# Shaping a minibinder against a lipocalin-like protein

The target is a lipocalin-like domain-containing protein from Nonlabens.

Target sequence: MKIVFGLLSFLLLASCSQNNHVEKLKHLEGYWTIDTVVKDDGEVKEFPFTNHMDFFEVNGSQGTKSRVSPTYDGTFIVYGDPVKFSWSAMDDALILQFKDGEQSYKQTVEKATEETLQLVHTDGTIYNYTSHKPDYEE

The site spans several strands and neighbouring loops, where aromatic side chains alternate with charged ones. The binder is a 63-residue helical miniprotein.

Starting design: GYMFKNEEELKKFIAKYKSPLEQLIVLEEVVLNMPASQPPEIAQEIDKAIEKLKEKLYKKLLQ

Predicted structure:
Amino acid sequence: MKIVFGLLSFLLLASCSQNNHVEKLKHLEGYWTIDTVVKDDGEVKEFPFTNHMDFFEVNGSQGTKSRVSPTYDGTFIVYGDPVKFSWSAMDDALILQFKDGEQSYKQTVEKATEETLQLVHTDGTIYNYTSHKPDYEE
Amino acid sequence: GYMFKNEEELKKFIAKYKSPLEQLIVLEEVVLNMPASQPPEIAQEIDKAIEKLKEKLYKKLLQ
Repeated sequence: MKIVFGLLSFLLLASCSQNNHVEKLKHLEGYWTIDTVVKDDGEVKEFPFTNHMDFFEVNGSQGTKSRVSPTYDGTFIVYGDPVKFSWSAMDDALILQFKDGEQSYKQTVEKATEETLQLVHTDGTIYNYTSHKPDYEE
Repeated sequence: GYMFKNEEELKKFIAKYKSPLEQLIVLEEVVLNMPASQPPEIAQEIDKAIEKLKEKLYKKLLQ
């Protein structure tokens, strides 16, 4: 009984502390289609017909974001150069710092699940994405 | 380069070019070289501007 209680407490602490931003980072990778952009004044822009996606890759403490479009044969066209980012975790927050030439900017990963990604820019603009999943049969 | 922070910057860029054909050519190049940092809402405005220019050029051809 004592061993079981100790093990449970240990697992809960590790789960709460690490899974928040570690899970966000794992879910960040992949293809994301922009759904809405919410400005800090409440204006909402919708994207009902877009074939541009953002592709995130993570490699250790760094990663890249690419602008891509799917093709009919399942491959992707990459537009322009990818932007590099580093990430840091502060408490439960996962912060992405992008370097784009001479400029840099930050976005916070507010949500990252299998289906949704929400990024918040430092000016308060909210970017809501939906995961692009391949069509397949079970 | 080809990154616009807001719609005002995009409008100023387009206004540098006098003819609809010139504007279309430069915007198509912007799309081909669009950086991953280009905000999606601005990328949408670029696509809208391209469509408008194509419509304007079509009407001119039919005259």

All structures and binding outcomes here are predictions, with no experimental measurements behind them.

At the outset, the binder's loop between helices 2 and 3 places Ala36 against target Lys65, Ser66, Pro82 and Val83, and Ser37 against target Asp100 and Tyr105. Helix 3 continues across target Phe47 and Tyr127.

## The binding loop and its flanking helices

The first mutant is M3D/V31L. Met3, near the binder's N-terminus, grazes target Asp100 and Gln103, while Val31 in helix 2 just reaches target Tyr79. Set against the starting design, it is predicted to be a much weaker binder. No reliable binding mode emerges, and such marginal original contacts do not explain why.

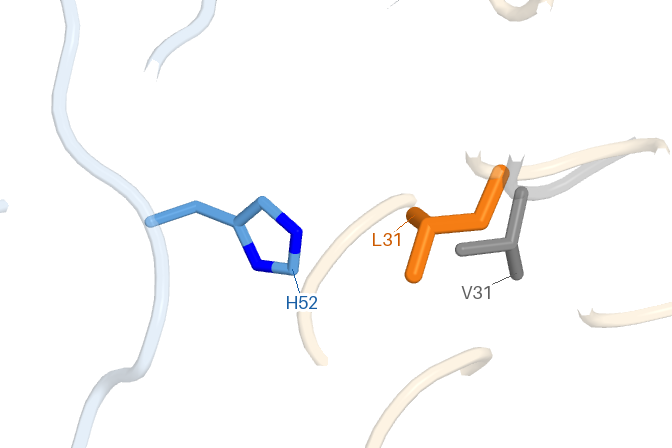
V31L near target His52, with the old side chain gray, the new one orange and target residues blue. Throughout, dashed lines are the polar contacts of just the one model drawn; the description keeps to bonds found in a majority of the models.

In S37F/A43D, loop residue Ser37 starts out hydrogen-bonded to target Asp100 and Tyr105, and Ala43 in helix 3 skims target Arg67. The modelled binder now binds less readily. Phe37 lies against target Val83, Asp100, Gln103 and Tyr105, and Asp43 pairs with Arg67, but the serine's hydrogen bonds vanish. Binder Ala36 also lets go of Arg67 and Val83, suggesting a displaced loop.

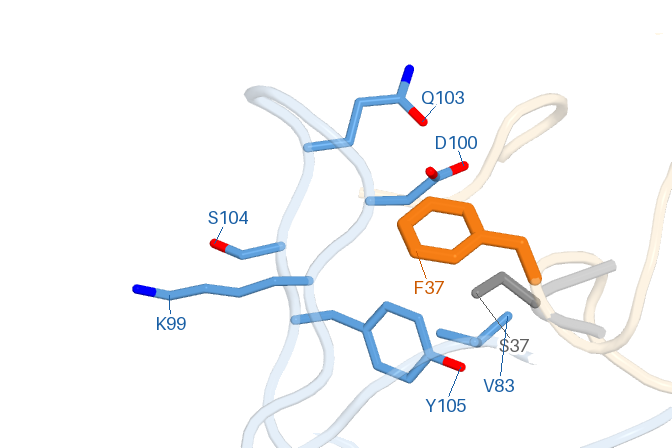
S37F among target Val83, Asp100, Gln103 and Tyr105.

M34N/P40Q/D47H replaces Pro40, which opens helix 3 against target Ile34, Phe47 and Tyr127. The binder's loop Met34 only brushes target Arg67, Tyr79 and Gly80, as its helix 3 Asp47 does target His52. Predicted binding strength shrinks sharply, leaving no dependable pose. Losing a rigid, nonpolar proline from a hydrophobic patch is a plausible cause, though the other mutations may contribute.

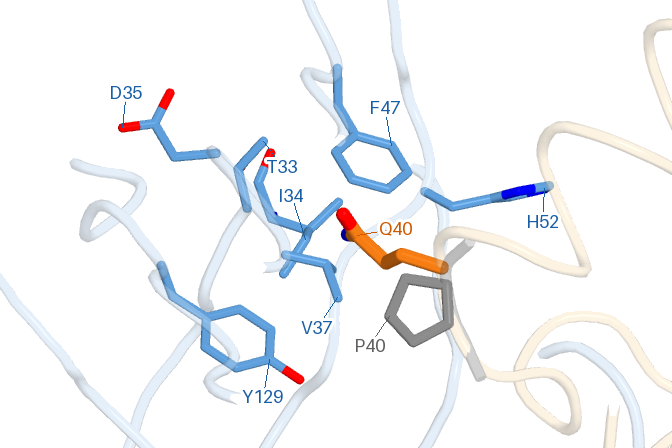
P40Q, overlaid on the earlier design's pose, near target Ile34, Val37, Phe47 and Tyr129.

E7S/S37D alters Glu7 in helix 1, salt-bridged to target Lys45, and the serine bonded to target Asp100 and Tyr105. The computed verdict is much worse binding. The binder cannot be placed with confidence; repulsion between the new aspartate and Asp100 is one possibility.

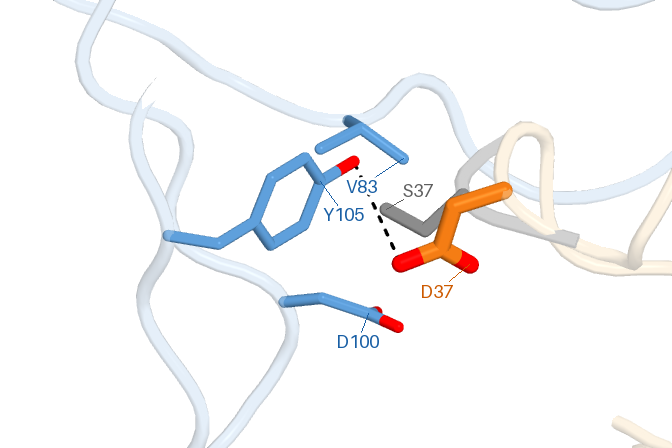
S37D beside target Val83, Asp100 and Tyr105.

P35K/Q44Y changes loop Pro35, lightly touching target Arg67 and Asp81, and helix 3 Gln44, which rests on target Phe47 and hydrogen-bonds to the Glu46 backbone. Binding is expected to increase, and this mutant becomes the current lead. Lys35 forms a salt bridge with target Asp100, while Tyr44 covers target Phe47 and Thr50 and bonds to the Pro48 backbone. Binder Leu32 gains a backbone hydrogen bond with target Gly80, although binder Glu7 and Ala36 release target Lys45 and Lys65, respectively. Either the charge pair or the broader aromatic surface could account for the gain.

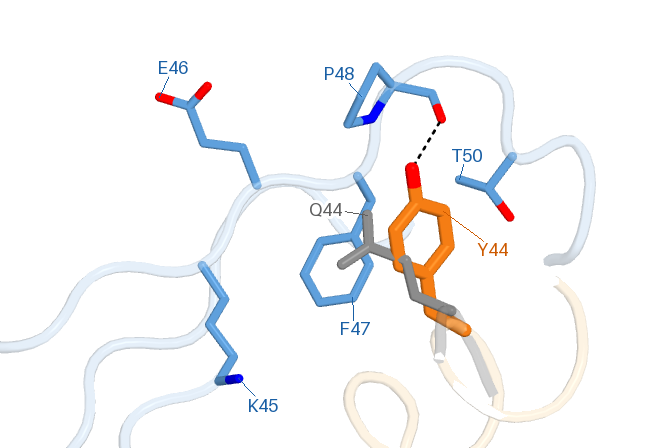
Q44Y alongside target Glu46, Phe47, Pro48 and Thr50.

## Facing target Asp100, Phe47 and Tyr79

S37L/P39W changes the loop at Ser37, bonded to target Asp100 and nestled against Tyr105, and at Pro39, which grazes target Tyr127. Compared with the current lead, this is a far weaker binder in prediction. No convincing complex forms, perhaps because the loop cannot accommodate the bulk or spare the serine hydroxyl.

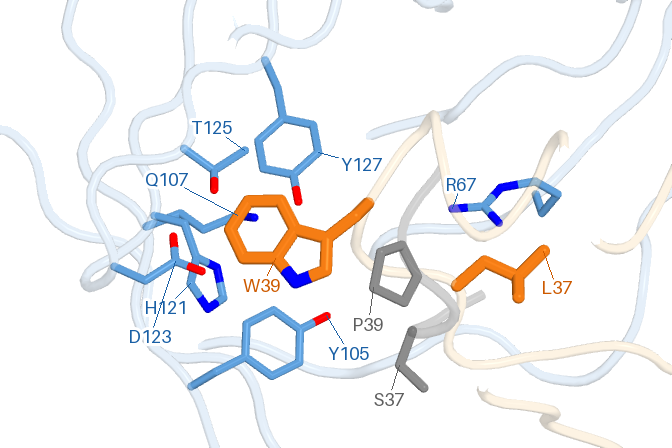
S37L/P39W, overlaid on the earlier design's pose, near target Tyr105, His121, Asp123 and Tyr127.

S37I/Y44W replaces that same serine along with Tyr44, which sits on target Phe47 and Thr50. The binder is predicted to engage much less readily, and its placement is uncertain. Tryptophan keeps position 44 aromatic, so suspicion falls first on isoleucine, but the effects cannot be separated.

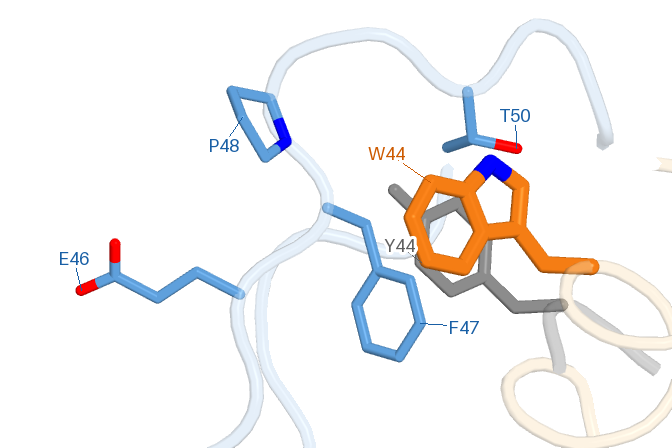
Y44W beside target Glu46, Phe47, Pro48 and Thr50.

L32W/D47Y enlarges Leu32 in helix 2, whose backbone bonds to target Gly80, and Asp47, at the fringe of target His52. Computed binding strength falls steeply. Yet Trp32 keeps the backbone bond and reaches target Ile77 and Tyr79, while Tyr47 leans on His52. These added contacts leave the loss unexplained.

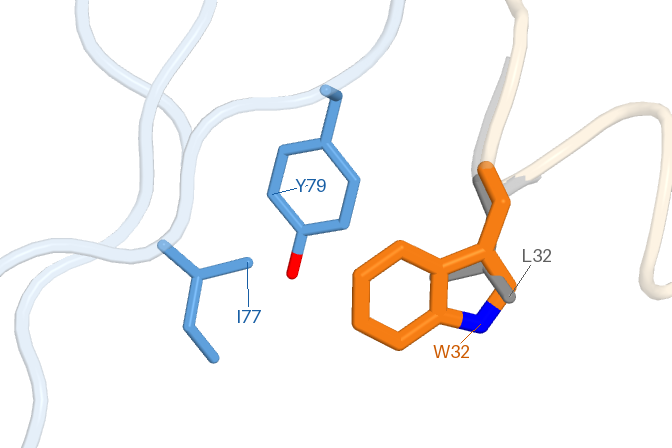
L32W next to target Ile77 and Tyr79.

M3N/E41D/Y44Q alters Met3, marginally touching target Asp100, and reverts the tyrosine on target Phe47. It also shortens Glu41 in helix 3, which bonds to target Lys39 and Tyr127 and lies along Val37, Lys45 and Phe47. The predicted verdict is worse binding. Asp41 keeps the polar bonds but no longer reaches Lys45 or Phe47, Gln44 returns to the target's Glu46 backbone, and binder Lys35 loses its salt bridge. Thinner packing around Phe47 may contribute.

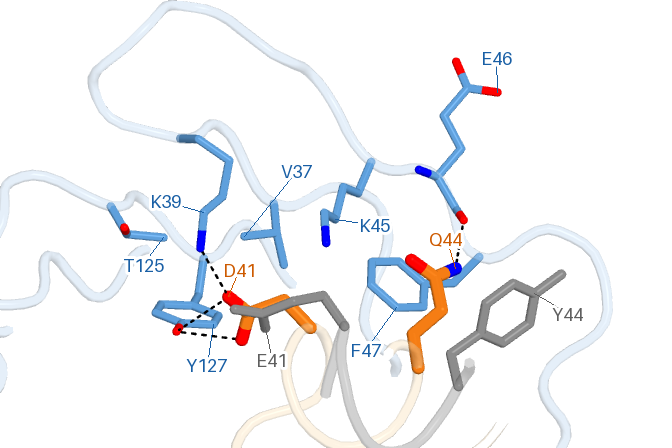
E41D/Y44Q facing target Val37, Lys39, Glu46, Phe47 and Tyr127.

## Around target His121, Tyr127 and Arg67

K12E/P39R changes Lys12 in helix 1, which has no lasting target contact, and Pro39, at the edge of target Tyr127. Binding is expected to rise, and both mutations are carried forward. Glu12 makes no persistent contact either, but Arg39 hydrogen-bonds to target His121 and Tyr127 and pairs with Asp123. Binder Met34 and Asp47 engage target Arg67 as the backbones of binder Ala36 and Gln38 release it. Arginine's reach and charge are the likeliest explanation, though it is not tested alone.

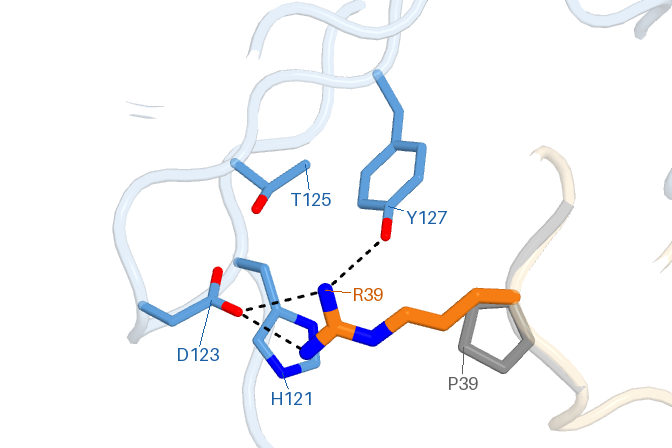
P39R with target His121, Asp123, Thr125 and Tyr127.

R39Q/E45D replaces this arginine and shortens Glu45 in helix 3, the partner of target Lys45. Against the current lead, the mutant is modelled as a much weaker binder. Asp45 preserves its salt bridge, whereas Gln39 merely skims target Tyr127, and binder Met34 and Asp47 lose their hold on target Arg67. A shorter, neutral amide apparently cannot sustain the arginine's network.

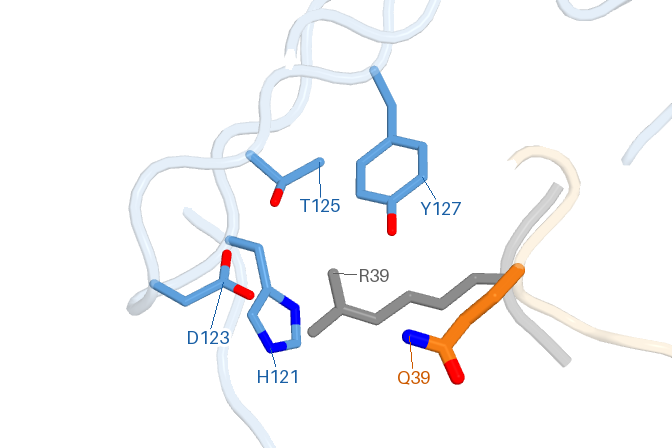
R39Q with target His121, Asp123, Thr125 and Tyr127.

M3N/L32F/D47S changes peripheral Met3, Leu32 beside target Gly80, and Asp47, now bonded to target His52 and Arg67. The binder is predicted to bind less readily. Asn3 remains marginal and Phe32 meets target Tyr79, but Ser47 keeps neither polar bond. The missing carboxylate may cost more than the ring returns.

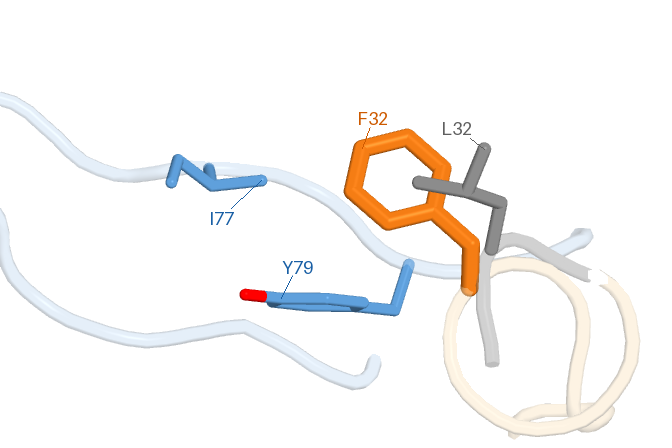
L32F next to target Ile77 and Tyr79.

N33L/R39H/E41Q alters Asn33 in helix 2, which brushes target Gly80; Arg39, paired with target Asp123; and Glu41, bonded to target Tyr127. Modelled binding strength drops heavily, with no trustworthy pose. Histidine is shorter than arginine and mostly neutral, so it probably cannot replace the salt bridge, though the other mutations may matter too.

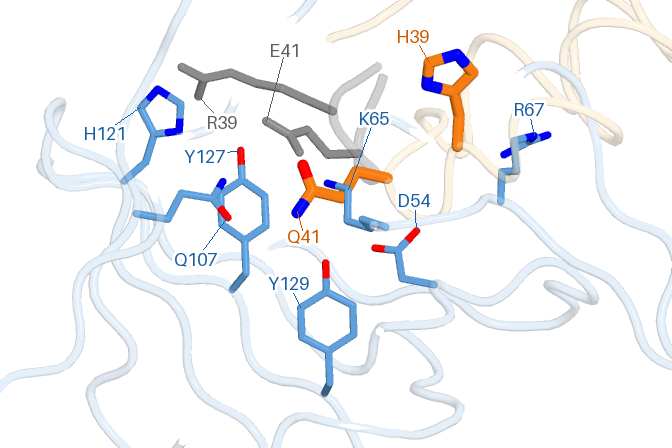
R39H/E41Q, overlaid on the earlier design's pose, near target Arg67, His121, Tyr127 and Tyr129.

## From target Arg67 to His52 and Phe47

M3N/S19D/Q38M changes Met3, still grazing target Asp100, and loop residues Ser19 and Gln38, neither in stable contact with the target. The computed verdict is improved binding, making this the current lead. The Met38 backbone bonds to target Arg67, while Asn3 and Asp19 add no contacts. Binder Met34 spreads onto target His52 and Tyr79, and binder Glu7 regains target Lys45, although binder Tyr44 leaves target Thr50 and binder Asp47 loses its bridge to Arg67. Since a backbone bond needs no particular side chain, the benefit may be indirect, through how the loop sits.

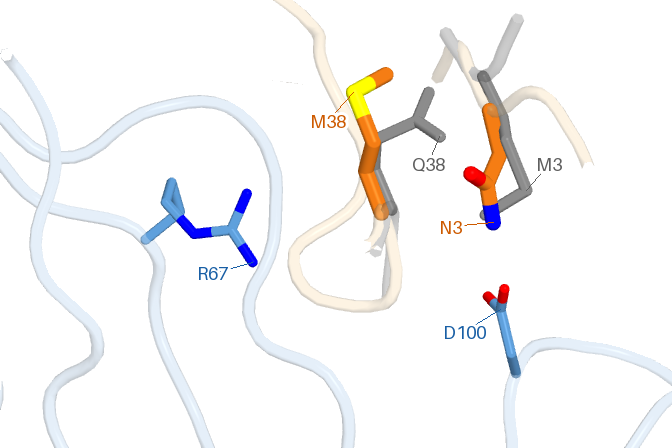
Q38M and M3N with target Arg67 and Asp100.

N33S/Y44V/D47N changes Asn33 near target Gly80, Tyr44 on target Phe47, and Asp47, here hydrogen-bonded to target Asn51 and His52. Binding is expected to decrease greatly. Ser33 stays peripheral and Val44 still touches Phe47, but Asn47 disengages and binder Met34 leaves target Tyr79. Both the lost ring and the lost charge are plausible causes.

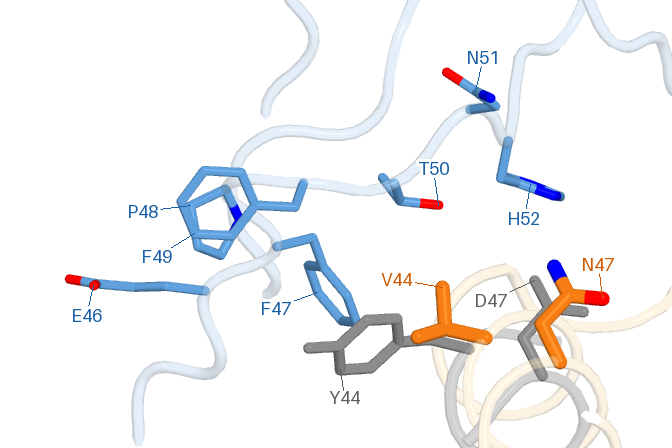
Y44V/D47N along target Phe47, Thr50, Asn51 and His52.

L32F/A36V enlarges Leu32, on target Tyr79 and Gly80, and Ala36, which tucks against target Ser66, Pro82 and Val83 and bonds through its backbone to Lys65 and Arg67. The mutant is a weaker predicted binder than the current lead. Phe32 loses its backbone bond and most of its contact, while Val36 packs closely but gives up the bond to Lys65. Extra bulk may lift this segment out of position.

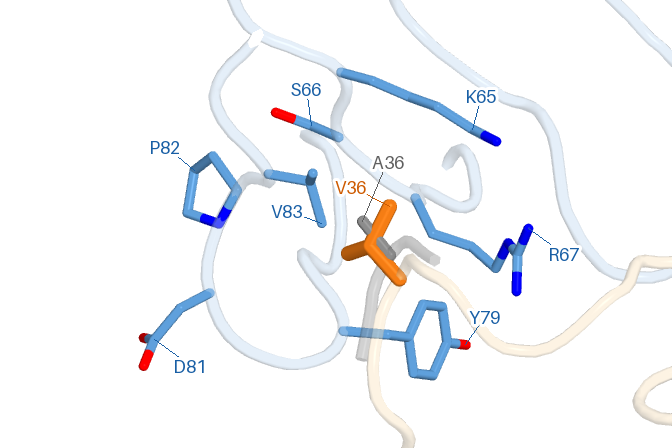
A36V among target Lys65, Ser66, Arg67, Pro82 and Val83.

M38W/Y44I/D47M replaces Met38, backbone-bonded to target Arg67, Tyr44 on target Phe47, and Asp47 at target Asn51 and His52. The modelled binder binds far less readily. Trp38 keeps the backbone bond, Ile44 touches Phe47 and His52, and Met47 turns to target Tyr79. Hydrophobic contact seems a poor exchange for the aspartate's hydrogen bonds and the tyrosine ring.

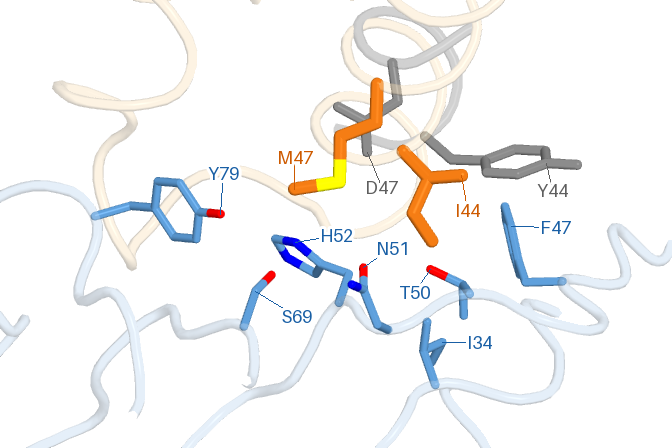
Y44I/D47M near target Phe47, Asn51, His52 and Tyr79.

## The whole interface

The best design carries M3N/K12E/S19D/P35K/Q38M/P39R/Q44Y. It is predicted to bind far better than the starting design, with a confidently modelled interface.

Final design: GYNFKNEEELKEFIAKYKDPLEQLIVLEEVVLNMKASMRPEIAYEIDKAIEKLKEKLYKKLLQ

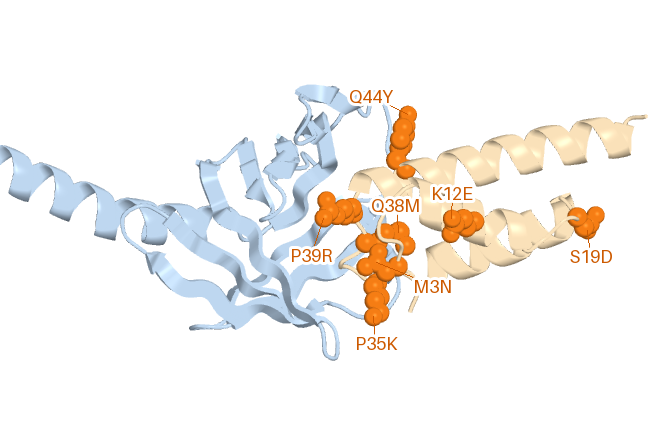
The final complex, with the target pale blue, the binder pale orange and side chains that differ from the start as orange spheres.

Every mutant combines several changes, so individual preferences remain inferences. The predictions favor a binder loop with small residues at its centre and positive charges on either side. Ala36 fits against target Ser66, Pro82 and Val83, and Ser37 offers a hydroxyl to target Asp100. Around them, Lys35 pairs with target Asp100, and Arg39 reaches target His121, Asp123 and Tyr127. Just upstream, binder Val31, Leu32 and Met34 provide medium-sized nonpolar side chains for target Tyr79.

On helix 3, the predictions favor Pro40 against target Ile34 and Tyr127, a glutamate at 41 long enough to span target Phe47 and Tyr127, tyrosine at 44 over Phe47, and aspartate at 47 for target Asn51 and His52. They disfavor larger residues at binder positions 36 and 37, aromatics at 32, shorter neutral substitutes for Arg39, and replacing Tyr44 or Asp47, even when the substitute finds new surface to touch.